Reshaping a nanobody against a Nocardioides helix-turn-helix protein

A valine on one helix of the target, a helix-turn-helix protein from Nocardioides, lies at the center of the site considered here. Around it are small and hydrophobic residues, with a polar edge of arginine, glutamine and aspartate. The binder is a nanobody of 113 residues. Every structure and binding outcome described here comes from computational prediction, not experiment.

Target sequence: MELTTAQARAQRAGEMARIGARVRELRKARGLTQQQLSDVVGLHRVNLNKFENGRADLGVSRVRALAGALGVGPGQLFE

Starting nanobody: QVQLQESGGGLVQPGGSLRLSCAASGTTKPPLLLGWYRQAPGKERELVASINVNGWTKYAESVEGRFTISRDNVKNTLYLQMNSLKPEDTAMYYCRDFQSNSWGQGTQVTVSS

Modelled complex:
């Protein structure tokens, strides 16, 4: 039981880290601070920071808003 | 350096409409991400609506369905159409270019009770 839960948590952490890193990369390329992007999508800056660093998950609607604000399709966040 | 200038504010009755404009200059490309903020006396400045260069928009819940943000990328002008205005919409309205963190001077909107 705990190994299955730990494996699922580790896999999600890996997915979060990759998606969050892509958001951070795109945000920086567009010259936006975490505060600026957080304001636009309705997130607290701390939660965006955690997401970008793979320390928190976000719901689908928040991920879509991030993609929209960054001017990319949602699929580009999974590349 | 991006420079922003708002216009179109004024005094209106409840239920009335106003259209705000914000002219952007000092850039050769349309800004990626623009927004309207407002600040009522004694309150913090709050984001009202935002729009990116491709037309993606997001609205504060309090104005959704009543306000419409739009932009003209050729003229580098941002707009806010405000319909069904309420006294609680009274505030100084500012436009912002998020990338350069540039702000306009503000335009006052007053909705009489």
């Amino acid at each position: 039981m705990e190994l299955t839960t730990a494996q699922a948590r580790a896999q999600r952490a890996g997915e979060m880290a990759r998606i969050g890193a892509r958001v951070r990369e795109l945000r920086k390329a567009r010259g936006l601070t975490q505060q600026q992007l957080s304001d636009v999508v309705g997130l607290h800056r701390v939660n965006l920071n955690k997401f970008e660093n793979g320390r928190a998950d976000l719901g689908v609607s928040r991920v879509r808003a991030l993609a929209g604000a960054l001017g990319v399709g949602p699929g580009q966040l999974f590349e | 350096q991006v420079q922003l200038q708002e216009s179109g504010g004024g005094l209106v009755q409840p239920g009335g409409s106003l259209r705000l404009s914000c002219a952007a200059s000092g850039t050769t490309k349309p800004p990626l991400l623009l927004g309207w903020y407002r600040q009522a006396p004694g309150k913090e400045r709050e984001l009202v609506a935002s729009i990116n260069v491709n037309g993606w928009t997001k609205y504060a819940e309090s104005v959704e369905g009543r306000f419409t943000i739009s932009r003209d990328n050729v003229k580098n002008t941002l707009y806010l159409q405000m319909n069904s205005l309420k006294p609680e919409d009274t505030a100084m309205y500012y436009c912002r270019d998020f990338q350069s963190n540039s702000w306009g001077q503000g335009t006052q909107v007053t909705v009489s009770s």

Residues are numbered sequentially along each chain, not by an antibody scheme. The central valine is target Val40, and the nanobody surrounds it with Leu33 from CDR1, Leu47 from the framework, Trp56 from CDR2 and Phe98 from CDR3. Each candidate is compared with the parent sequence, the best design so far, which begins as the starting nanobody.

The first candidate has two CDR3 mutations, lysine in place of Arg96 and tryptophan in place of Phe98, and is predicted to bind more weakly. In the parent, Arg96 grazes target Gln36 and Asp39, while Phe98 rests against Gln36 and Val40 and hydrogen-bonds to Gln36 through its backbone. The candidate has no reliable pose. The larger ring may fit poorly, but either mutation could be responsible.

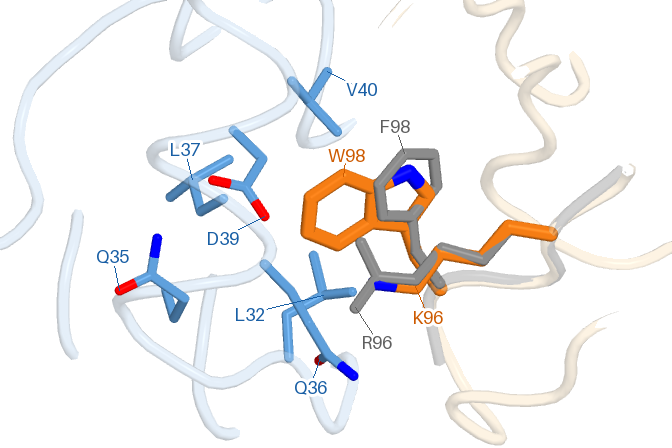
Trp98 and Lys96 laid onto the parent's pose near target Gln36, Asp39 and Val40, with old side chains gray, new ones orange and target residues blue. In every panel, a dashed line is a polar contact in that particular model; the text follows the consensus of the predictions, so the two can differ.

Isoleucine in place of Leu32, in CDR1, is predicted to impair binding severely. The leucine lies against target Arg30, whose long side chain offers some hydrophobic surface. With isoleucine, no dependable pose emerges. The two are equal in size, so shape may matter: isoleucine branches closer to the backbone.

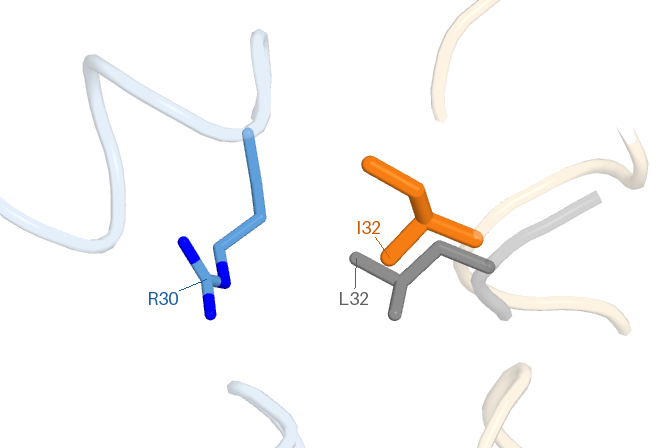
Isoleucine in place of binder Leu32, beside target Arg30.

With tyrosine in place of Gln99, in CDR3, the nanobody is predicted to bind far more weakly. Gln99 hydrogen-bonds to the backbone of target Arg30, and the candidate cannot be placed with confidence. A rigid ring probably cannot reproduce the reach of the flexible amide.

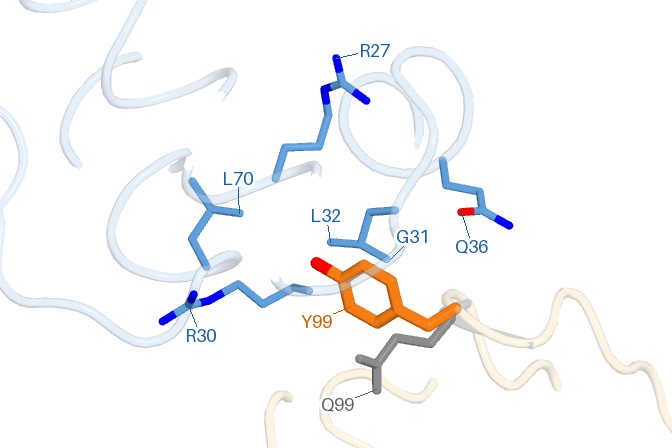
Tyrosine in place of Gln99, laid onto the parent's pose near target Arg30, Gly31 and Leu32.

Methionine in place of Ser50, in CDR2, is predicted to impair binding greatly. The serine only brushes target Val40, and the methionine version has no settled pose. So light a contact need not mean spare room, and a long side chain may crowd the valine's other partners.

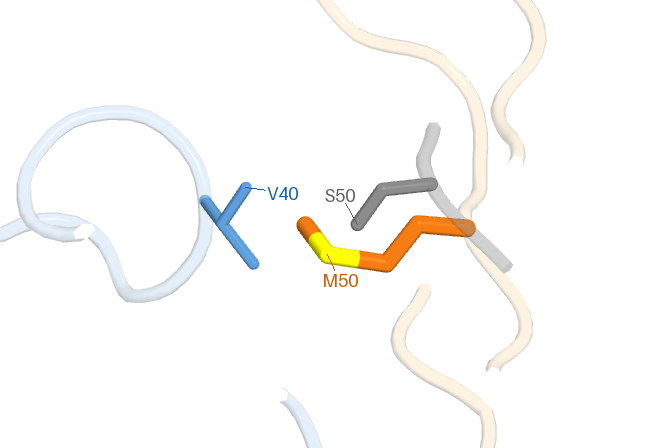
Methionine in place of Ser50, beside target Val40.

Aspartate in place of Asn101, in CDR3, is predicted to improve binding. The asparagine hardly reaches target Gln36, whereas the aspartate hydrogen-bonds to it, as suits a carboxylate facing an amide donor. Binder Leu33 also gains contact with target Leu32 and Ala69, and binder Arg96 settles against target Asp39. This candidate becomes the parent sequence.

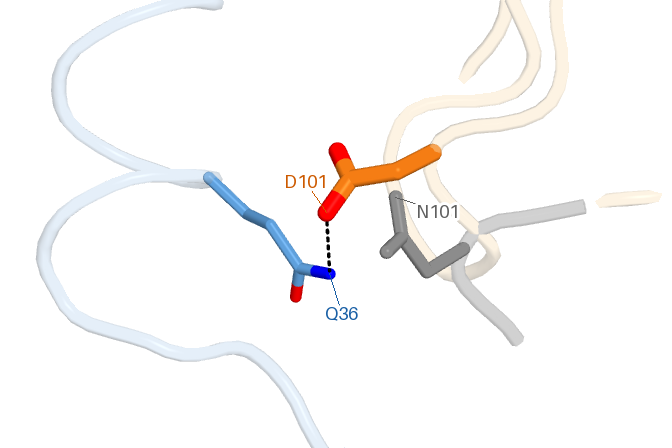
Aspartate in place of Asn101, beside target Gln36.

Arginine in place of Lys29, in CDR1, leaves predicted binding about the same. Neither side chain makes lasting contact with the target, and the positive charge is conserved. Binder Arg96 loses its packing against target Asp39 at no evident cost. The parent keeps Lys29.

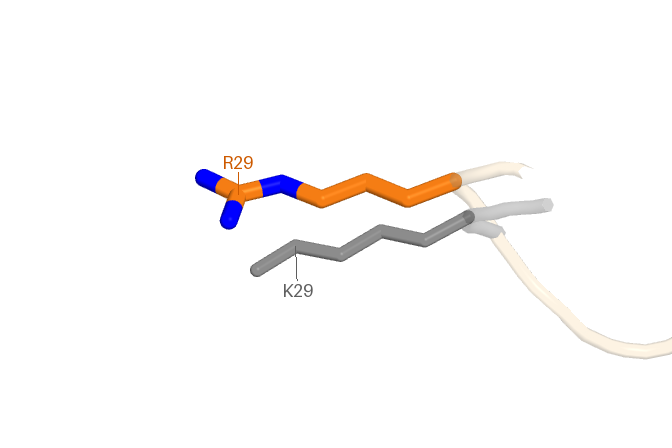
Arginine in place of Lys29, with no target residue close enough to draw.

A candidate with leucine in place of Ser50 and glycine in place of Arg96 is predicted to bind much more weakly, and it has no trustworthy pose. Glycine removes the salt bridge that Arg96 makes with target Asp39 in this parent, while leucine adds bulk beside target Val40, as methionine does. The two effects cannot be separated.

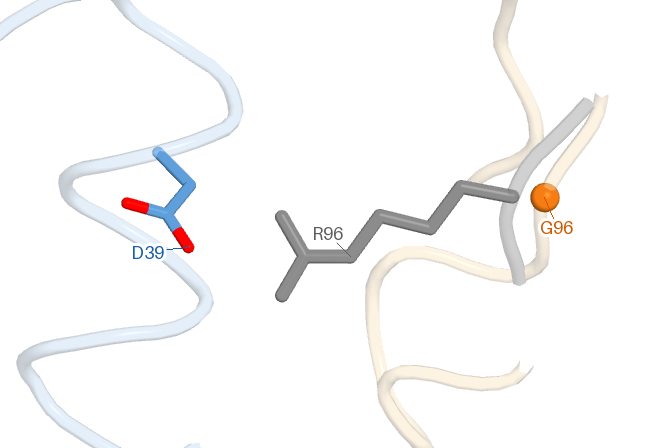
Glycine in place of Arg96, laid onto the parent's pose near target Asp39.

Serine in place of Asp101 is predicted to impair binding. The hydrogen bond to target Gln36 gives way to a faint touch. Binder Arg96 also loses its salt bridge and packing with target Asp39, and binder Leu33 leaves target Ala69. The aspartate may therefore help position its neighbors as well as making its own bond.

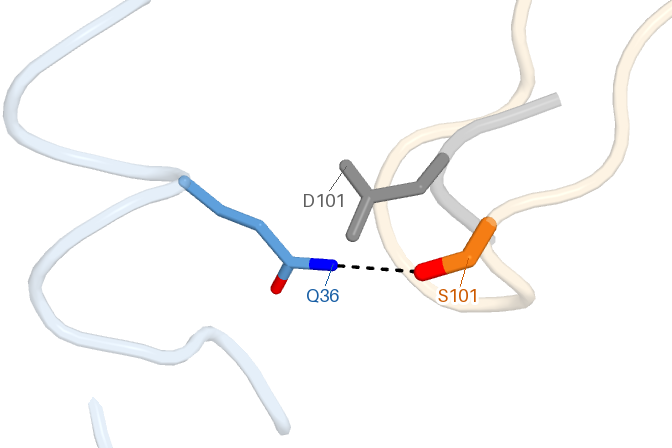
Serine in place of Asp101, beside target Gln36.

With alanine in place of Ser50, predicted binding is essentially unchanged. Both small residues just skim target Val40. Binder Lys58 gains contact with that valine, while Leu33 and Arg96 give up some of theirs with the target. The hydroxyl seems dispensable, which points to size as the constraint here. Ser50 stays in the parent.

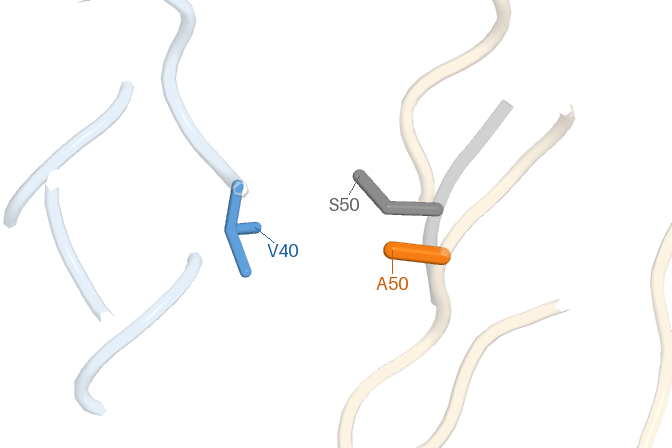
Alanine in place of Ser50, beside target Val40.

Asparagine in place of binder Leu32 is predicted to weaken binding sharply. In this parent the leucine nestles against both Arg30 and Leu32 of the target, and without it no convincing pose is found. Asparagine branches like leucine but is polar. Together with the isoleucine result, this suggests that both shape and hydrophobicity count.

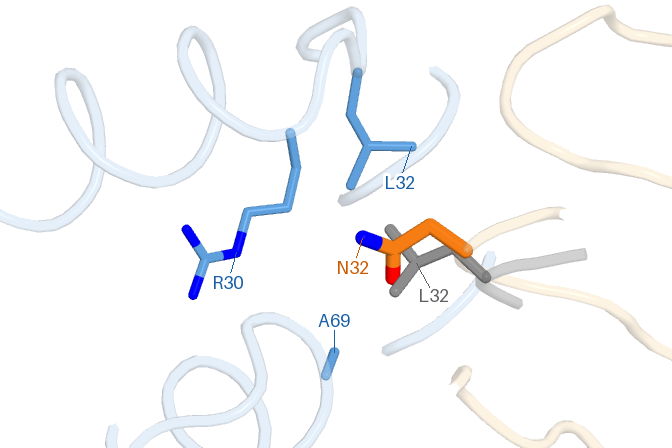
Asparagine in place of binder Leu32, near target Arg30, Leu32 and Ala69.

Leucine in place of Pro31, in CDR1, together with serine in place of Asn52, in CDR2, is predicted to improve binding. Position 31 has no steady target contact either way. Ser52 keeps the hydrogen bond to the backbone of target Gly68 and adds contact with Ala69. Binder Asn54 now lies against target Gly71 and bonds to its backbone, although binder Arg96 parts from target Asp39 and binder Leu33 from target Leu32. The shorter serine may let CDR2 approach more closely, but removing a proline could also reshape CDR1, so neither earns the credit alone. Both enter the parent sequence.

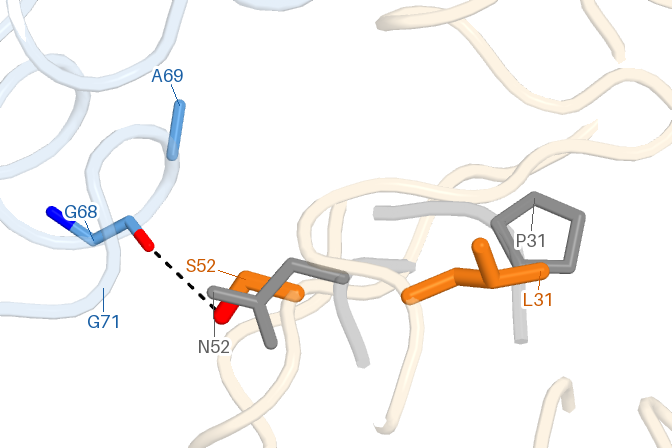
Serine in place of Asn52 and leucine in place of Pro31, with target Gly68, Ala69 and Gly71.

Isoleucine in place of Val53, in CDR2, makes no appreciable difference to predicted binding. The valine has no persistent target contact, and the slightly longer isoleucine merely grazes target Gly71, apparently burying too little surface to matter. The parent retains Val53.

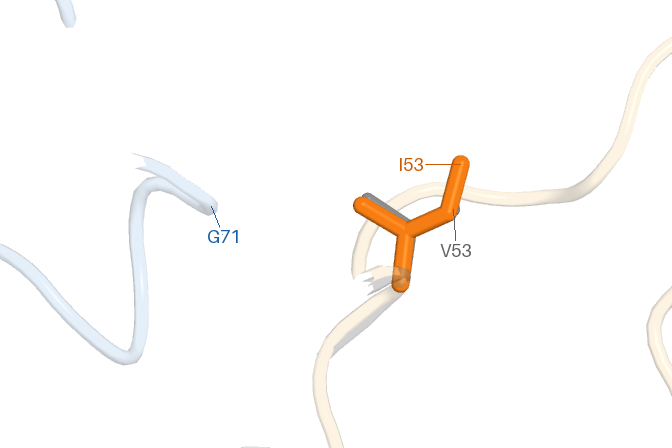
Isoleucine in place of Val53, near target Gly71.

With asparagine in place of both Ser50 and Asp101, the nanobody is predicted to bind more weakly. Asn50 presses against target Val40 and hydrogen-bonds to its backbone, and binder Trp56 gains contact with target Val41. Position 101 now touches target Gln36 only lightly with either residue. These contacts do not explain the decline, which could reflect the lost charge, crowding at position 50, or both.

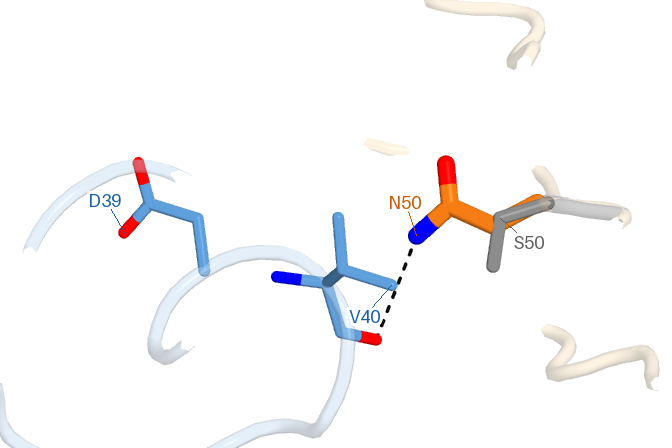
Asparagine in place of Ser50, beside target Asp39 and Val40.

Isoleucine in place of Gln99 is predicted to impair binding heavily. The glutamine here both bonds to the backbone of target Arg30 and leans on target Leu32, and the candidate has no credible pose. Isoleucine could offer hydrophobic contact, but its side chain cannot hydrogen-bond. As with tyrosine, losing the flexible amide is a likely cause.

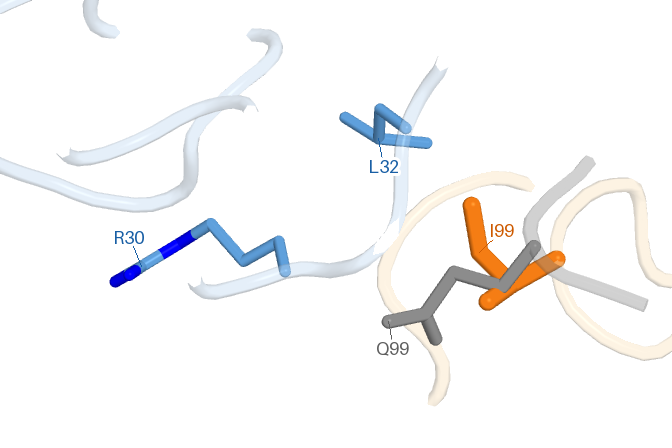
Isoleucine in place of Gln99, near target Arg30 and Leu32.

With serine in place of Lys58, in CDR2, the nanobody is predicted to bind more tightly. The lysine lies along target Val41, whereas the serine hydrogen-bonds to the backbone of Val40. Binder Trp56 picks up the Val41 contact, and framework Leu47 regains a contact with Val40 that had lapsed. A short hydroxyl side chain seems to let these hydrophobic neighbors close in. Ser58 joins the parent sequence.

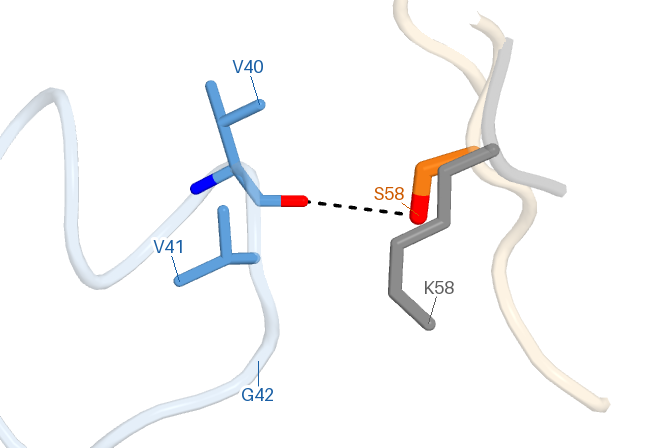
Serine in place of Lys58, beside target Val40, Val41 and Gly42.

Serine in place of Arg96, combined with tryptophan in place of Phe98, is predicted to impair binding drastically, and no firm pose is found. In this parent Arg96 only skirts target Gln36, while Phe98 still bonds to Gln36 through its backbone and covers Val40. That casts suspicion on the tryptophan, but neither position is ever changed alone.

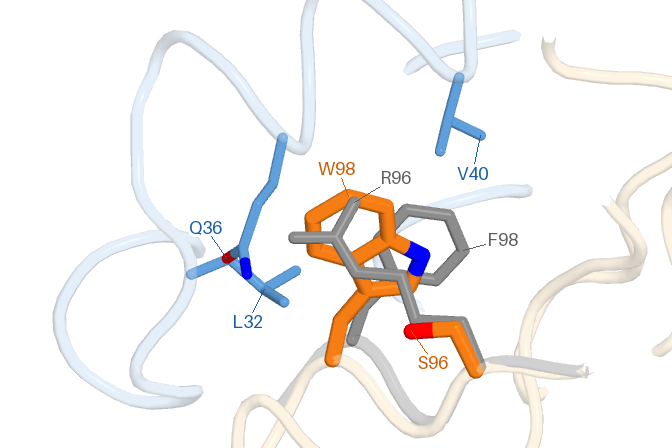
Trp98 and Ser96 laid onto the parent's pose near target Leu32, Gln36 and Val40.

A candidate with valine in place of binder Leu32 and tyrosine in place of Trp56 is predicted to bind far more weakly. Val32 still touches target Arg30. Tyr56 keeps the tryptophan's contacts with target Val41, Ala65, Gly68 and Ala69, but trades packing against Val40 for a bond to its backbone. Binder Asn54 gains a bond to the backbone of target Val72. In CDR3, Phe98 and Gln99 make new nonpolar contacts but lose their hydrogen bonds to target Gln36 and Arg30. Valine branches early, like isoleucine, and may be to blame, though the smaller ring could contribute.

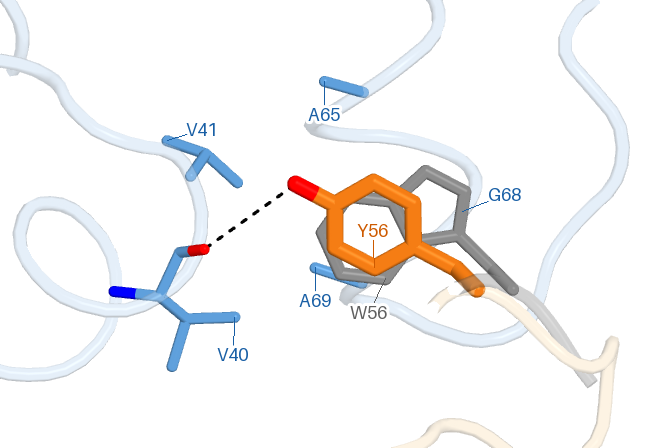
Tyrosine in place of Trp56, with target Val40, Val41, Ala65, Gly68 and Ala69.

The best design overall carries Leu31, Ser52, Ser58 and Asp101. It is predicted to bind far more tightly than the starting nanobody, and its modelled interface is moderately confident.

Final nanobody: QVQLQESGGGLVQPGGSLRLSCAASGTTKPLLLLGWYRQAPGKERELVASISVNGWTSYAESVEGRFTISRDNVKNTLYLQMNSLKPEDTAMYYCRDFQSDSWGQGTQVTVSS

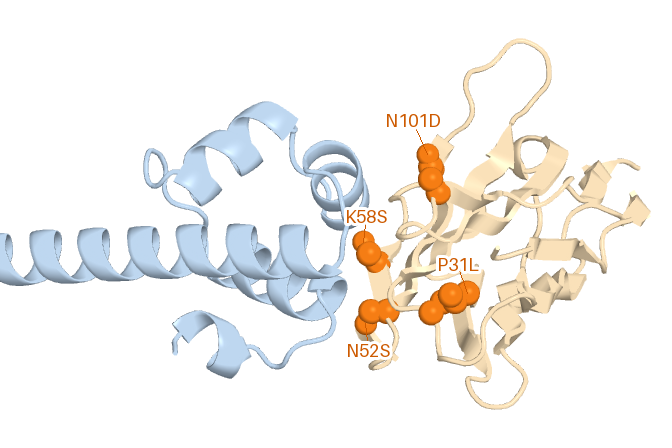
The final complex, with the target pale blue, the binder pale orange and side chains that differ from the start as orange spheres.

For this target, the predictions favor a hydrophobic enclosure of Val40 by binder Leu33, Leu47, Trp56 and Phe98, with the tryptophan extending over target Val41, Ala65, Gly68 and Ala69. Beside that core, they favor small CDR2 residues: serine or alanine at 50, and Ser52, Asn54 and Ser58 bonding to the target backbone at Gly68, Gly71 and Val40. At target Arg30, they favor leucine at binder position 32 and glutamine at 99. Aspartate is preferred at 101, although its bond to target Gln36 does not persist in the final model.

The predictions argue against bulk at binder position 50, early-branching or polar side chains at 32, and tyrosine or isoleucine at 99. Arg96, Phe98 and Trp56 are best kept, though the evidence comes only from paired mutations. Conservative changes at the peripheral positions 29 and 53 are expected to bring little.